# Reading the interface of a minibinder against a lipocalin-like protein

The target is a lipocalin-like domain-containing protein from Rhodobacterales, possibly a single domain of it. The site combines strands bearing hydrophobic and acidic side chains, nearby loops, and a helix near the C-terminus.

Target sequence: MAIRSGGTDQPTAGSLTGSWTGRYDYANPADGEPVAFDAVLTQTGPTLRGETVETNTFCDSAGDTLMAVLSGTRRGGSVRFLKTYTDFDTNSRPTYEGEVNATATRITGRWYFPDAPHVHGTFLMARTRSAAVRRPAEAAAVIDA

Starting minibinder, 80 residues: MEIRADIKNKEDFEALLDEIKSVAEELDKKGEAAIIRVVITFRGKEKKIPLLQSPKDGIKIYKNGHKILFRLRKEVEKLQ

This is the structural model for those sequences.
Amino acid sequence: MAIRSGGTDQPTAGSLTGSWTGRYDYANPADGEPVAFDAVLTQTGPTLRGETVETNTFCDSAGDTLMAVLSGTRRGGSVRFLKTYTDFDTNSRPTYEGEVNATATRITGRWYFPDAPHVHGTFLMARTRSAAVRRPAEAAAVIDA
Amino acid sequence: MEIRADIKNKEDFEALLDEIKSVAEELDKKGEAAIIRVVITFRGKEKKIPLLQSPKDGIKIYKNGHKILFRLRKEVEKLQ
């Protein structure tokens, strides 16, 4: 296959491994409000894996949060991955397709269900910006008490 | 990753907290982030609590996870 775009074919402009915060939305606002999520990504060569946690806005049989695993690939500045929720059984898995910025600090794109493409939206992810000295007071209080 | 605990008493609860702390410290030493699924069984009921460990922010507990851990601590203290 011939190279399609030089702009998206930057092979190693920084690993995507690390902690990310993100948000997805629905193209049809009647389908739902935007949903924030956290992600941890691991990139090994062209292979991209991850895990996410989001607020449960749609699954009556699960708790207050939903967890998912991500599995896919990175090719230059492009990523493509499947998202599989682990809190309930489903054969329906959204596909995420996105572009990585030059510093590998943002990913933006779209999501859709391959078998039901009228259910779709956009997403963005950004590396978690943190104060280097900030501590997790809530978790520390529970653990220390 | 996953941490599982069957909590029957205060000692089991403290061991769970120690394990969470130990895992978070190892991840922090490596500069790695992870989502940790903590699966707790207490009196035959199972609850799952996601935690996010990141090198700069430490441990983040979601929505009802704080409430679950705090209530469980109080319950096991009544067993003393």

All structures and binding effects here come from computation, not experiment. Each mutant is compared with the parent, meaning the best design so far.

## I61R+N64M

Predicted affinity falls with I61R+N64M. In the parent, the binder's loop residue Ile61 rests on target Ala139, and Asn64 in helix 2 lies against target Asp64. The mutant cannot be placed reliably, so its contacts are unknown. Putting a charge at a hydrophobic contact is one plausible cost.

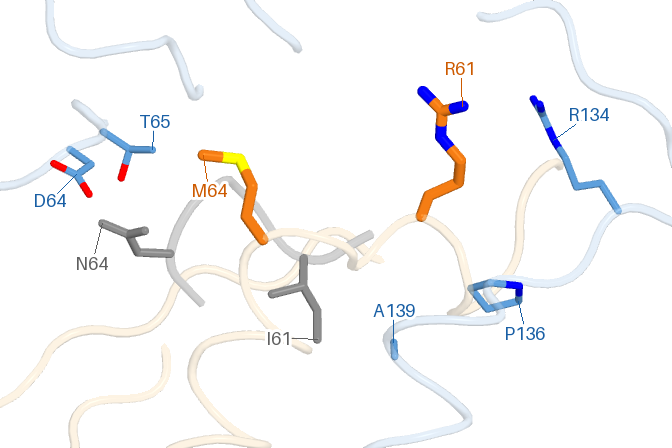
I61R+N64M overlaid on the parent's pose near target Asp64 and Ala139, with old side chains gray, new ones orange and target residues blue. The close-ups each come from a single predicted structure, whose polar contacts are dashed; only those that persist from model to model count as bonds in the text.

## K56E+F70R

K56E+F70R is predicted to bind much more tightly and becomes the parent. In a binder loop, Lys56 only grazes the target, whereas Glu56 settles against target Ser130 and Ala131. In helix 2, Phe70 has no lasting contact, but Arg70 reaches target Ala145 and hydrogen-bonds to its backbone, which a phenyl ring cannot do.

Binder Asp28 also gains a salt bridge to target Arg134, while Ile61 leaves target Ala139. Glutamate may suit this arginine-rich stretch of the target, though either edit could carry the gain.

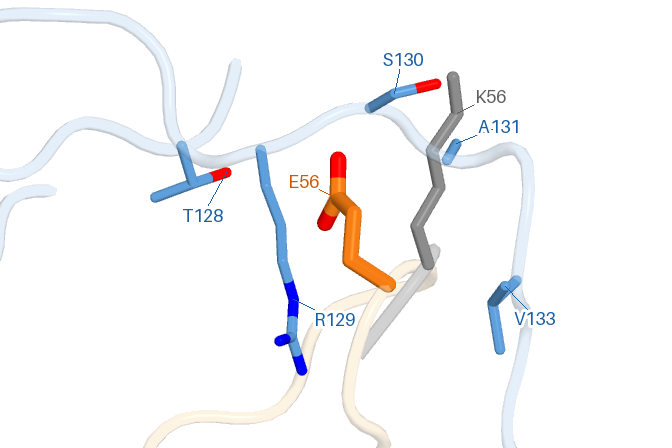
K56E beside target Arg129, Ser130 and Ala131.

## I59L+H66R

With I59L+H66R, predicted affinity rises, and both edits are kept. In strand 4, Ile59 contacts target Ala139, while Leu59 merely brushes target Arg135. In helix 2, His66 hardly reaches target Ala145, but Arg66 lies against target Val142 and hydrogen-bonds to its backbone. Binder Glu56 also picks up target Thr128. Arginine's reach looks like the more useful change, although it is not tested alone.

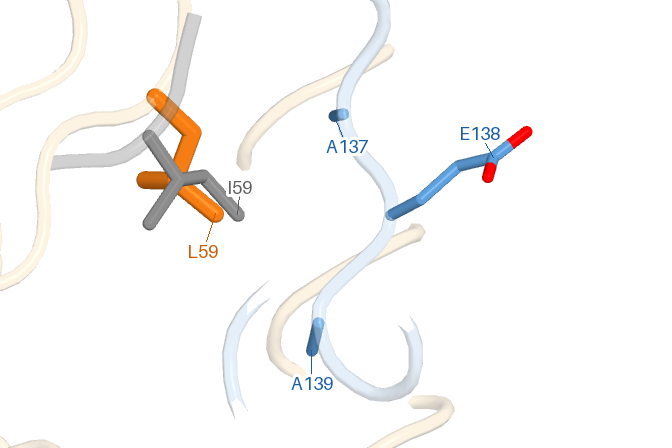
I59L near target Ala137, Glu138 and Ala139.

## Y62I+N64Y

Predicted affinity drops sharply for Y62I+N64Y. The parent's loop residue Tyr62 hydrogen-bonds to target Asp38 and leans on target Val53, while Asn64 meets target Asp64. No dependable pose emerges for the mutant. Isoleucine cannot supply that hydrogen bond, and a tyrosine at 64 may be too bulky.

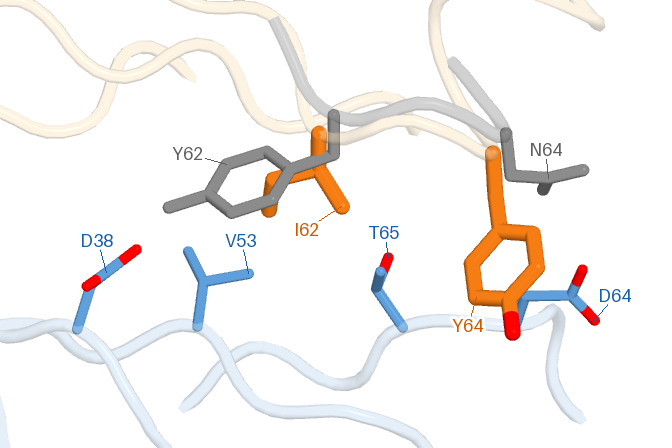
Y62I+N64Y superimposed on the parent's pose, with target Asp38, Val53 and Asp64.

## F13D+I61K

The F13D+I61K mutant is predicted to bind far more weakly. In the parent, Phe13 of helix 1 skims target Ile143, and Ile61 now sits on target Val142. The mutant's placement is uncertain, but both edits put charges where hydrophobic residues faced the target helix, probably a poor match.

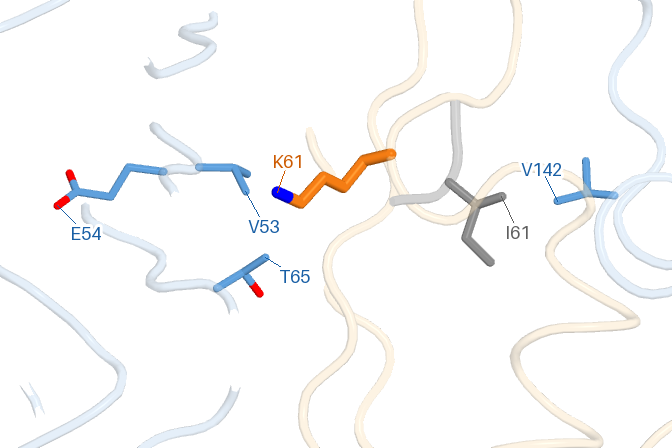
I61K overlaid on the parent's pose near target Val53 and Val142.

## I35V+L59M

I35V+L59M brings a large fall in predicted affinity. Ile35, in the binder's strand 2, spans target Val40, Glu51, Thr52 and Val53. Val35 keeps Glu51, with a backbone hydrogen bond, and touches target Met67, but loses the rest. Met59 reaches target Ala139, where Leu59 only grazed Arg135. The shorter side chain at 35 likely leaves the target strands poorly covered.

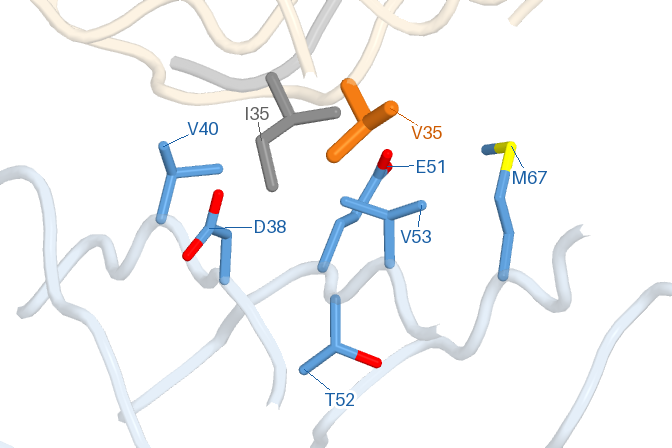
I35V among target Val40, Glu51, Val53 and Met67.

## I35V+K60M

I35V+K60M is also expected to bind much more weakly. Besides shortening Ile35, it removes the charge that Lys60, in strand 4, uses for a salt bridge to target Asp38. There is no trustworthy pose to inspect. Two large losses sharing I35V cast suspicion on valine without isolating it.

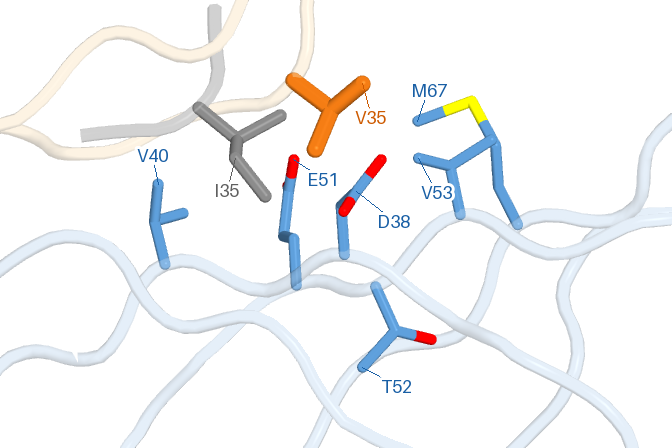
I35V with target Asp38, Val40 and Val53.

## I20L+S54A

Predicted binding weakens with I20L+S54A. Neither isoleucine nor leucine at 20, in helix 1, holds a target contact, and both serine and alanine at 54, in strand 3, just skim target Ser19. The contacts do not explain this result.

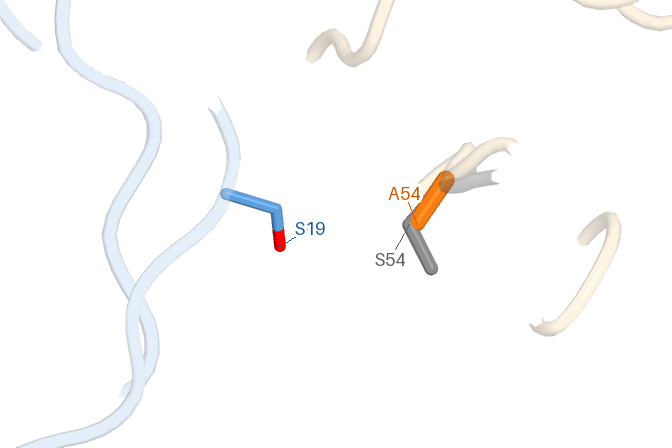
S54A next to target Ser19.

## D57P+N64Q

For D57P+N64Q, predicted affinity falls steeply. The parent's Asp57, in strand 4, lightly touches target Thr128, Ala131 and Arg135, and Asn64 contacts target Asp64. The mutant's binding geometry is unresolved. Proline removes a backbone hydrogen-bond donor and may distort the strand, while the longer glutamine may fit less well at 64.

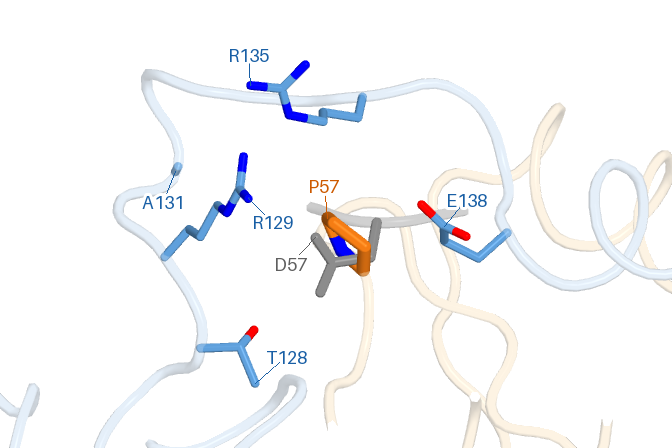
D57P near target Thr128, Ala131 and Arg135.

## R37F+I61V

R37F+I61V raises predicted affinity and becomes the parent. In strand 2, Arg37 lies on target Met67, and Phe37 covers both Met67 and Glu51. Val61 keeps the contact with target Val142 that Ile61 had. An aromatic ring against methionine is a plausible source of the gain.

Elsewhere, binder Ile35 adds target Ala39 and binder Lys48 hydrogen-bonds to target Thr86. In exchange, Glu56 leaves target Thr128, and Arg73 loses a salt bridge to target Asp144.

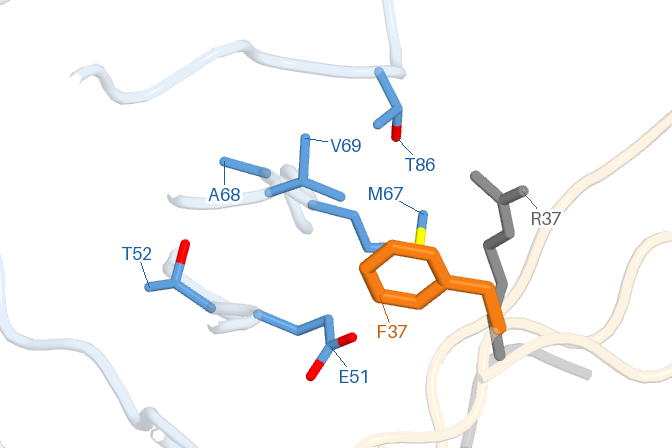
R37F beside target Glu51, Met67 and Thr86.

## I35T+F37R

Much weaker binding is predicted for I35T+F37R. Thr35 hydrogen-bonds to target Glu51 and touches Val53 and Met67, but gives up Ala39, Val40 and Thr52. Arg37 keeps target Met67 and trades Glu51 for a salt bridge to Asp87.

The binder shifts, losing the links from its Lys60 to target Asp38 and its Lys48 to target Thr86. The new polar bonds apparently cannot make up for the disturbed hydrophobic fit.

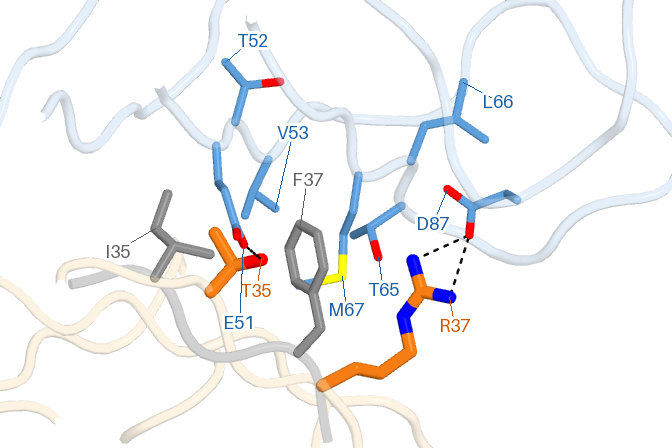
I35T+F37R with target Glu51, Val53, Met67 and Asp87.

## D57Q

D57Q alone is predicted to bind more tightly and is carried forward. Where Asp57 only brushed the target loop, Gln57 nestles against Thr128 and Ala131. Neighbouring binder Glu56 regains target Thr128 and forms a backbone-to-backbone hydrogen bond with Ala131, and binder Leu17 meets target Ala139. The longer, neutral side chain probably lets this edge seat more closely.

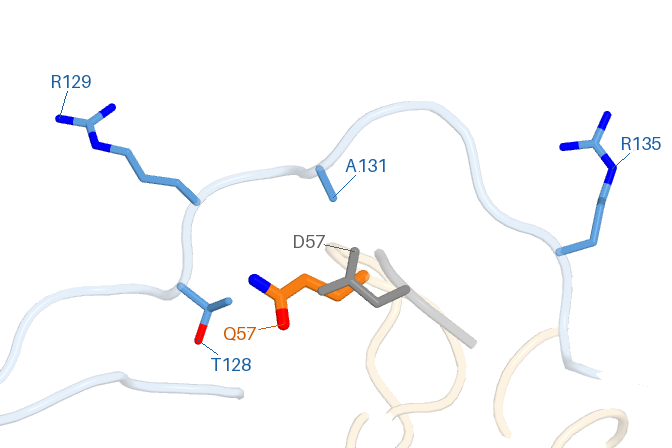
D57Q beside target Thr128 and Ala131.

## Y62F+R73N

Predicted affinity declines with Y62F+R73N. Phe62 still touches target Asp38 and Val53, but lacks the hydroxyl that bonded to Asp38. Position 73, in helix 2, contacts target Ile143 either way. Binder Glu25 also ends up near the like-charged target Glu138, while Ile35 loses target Ala39 and Lys48 its bond to target Thr86. The missing hydroxyl is a reasonable suspect, though R73N may contribute.

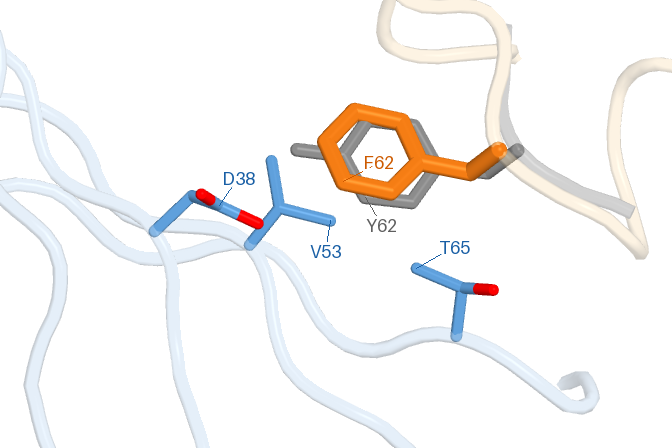
Y62F near target Asp38 and Val53.

## F13I+A34I

F13I+A34I lowers predicted affinity greatly. The parent's Phe13 now rests on target Ile143, a contact the smaller Ile13 cannot hold. Position 34, in strand 2, only grazes target Val40 with either residue. Binder Leu17 loses target Ala139, and hydrogen bonds from Lys48 to target Thr86 and Arg70 to target Ile143 disappear. The ring may help seat the target helix, or extra bulk at 34 may disturb the binder.

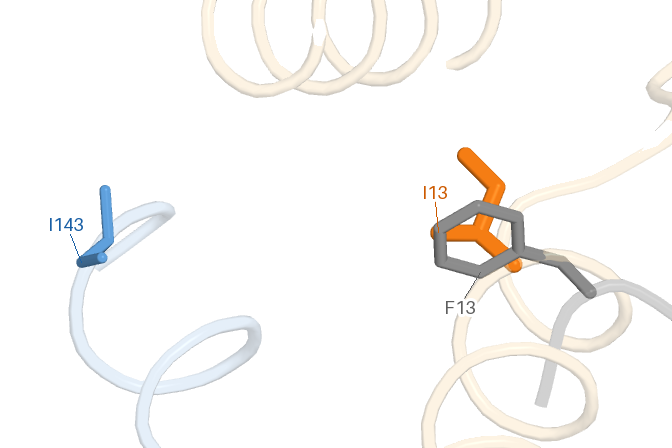
F13I beside target Ile143.

## D18L+I49N

The prediction for D18L+I49N is far weaker binding. Asp18 in helix 1 has no persistent target contact, Ile49 in strand 3 scarcely reaches target Met67, and the mutant has no reliable placement. Contacts offer little explanation, though a polar residue at 49 might destabilize the binder's fold.

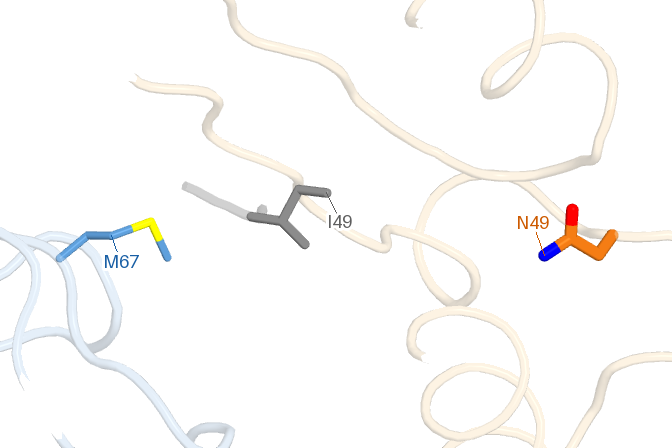
I49N laid over the parent's pose near target Met67.

## D18N+E56K

D18N+E56K is predicted to bind more weakly. Position 18 still makes no lasting contact. Lys56 retains target Thr128 and the backbone bond to Ala131, adds a hydrogen bond to Thr128's backbone, and swaps Arg129 for Ser130. Binder Arg73 regains its salt bridge to target Asp144. Despite those additions, a positive charge near target Arg129 may be unfavourable, consistent with the earlier K56E+F70R result.

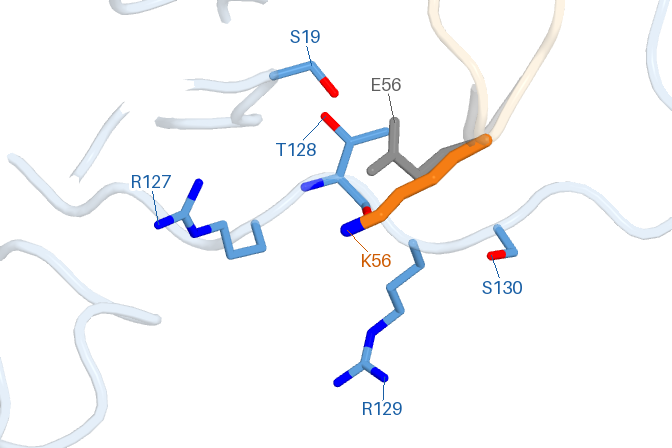
E56K near target Thr128, Arg129 and Ser130.

## What this target wants from a binder

The best design overall is K56E+F70R+I59L+H66R+R37F+I61V+D57Q, predicted to bind much more tightly than the start.

Final sequence: MEIRADIKNKEDFEALLDEIKSVAEELDKKGEAAIIFVVITFRGKEKKIPLLQSPEQGLKVYKNGRKILRRLRKEVEKLQ

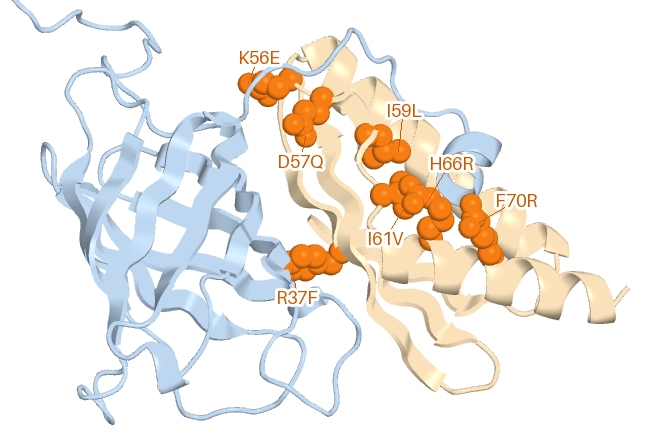
The final complex, with the target pale blue, the binder pale orange and side chains that differ from the start as orange spheres.

Against the target strands, the predictions favor hydrophobic coverage: binder Ile35 across Val40 and Val53, and Phe37 on Met67. Beside that patch, they favor binder Lys60 and Tyr62 as salt-bridge and hydrogen-bond partners for target Asp38.

At the target helix, they favor nonpolar binder residues, Phe13, Leu17 and Val61, with the long side chains of Arg66 and Arg70 reaching its end. Along the target loop from Thr128 to Ala131, the preferred binder pair is acidic Glu56 and neutral Gln57.

The predictions argue against smaller or polar residues at binder position 35, charges at 13 or 61, lysine at 56, proline at 57, and replacing Lys60, Tyr62 or Asn64. Only D57Q is tested alone, so the other preferences are inferences from paired edits and modelled contacts.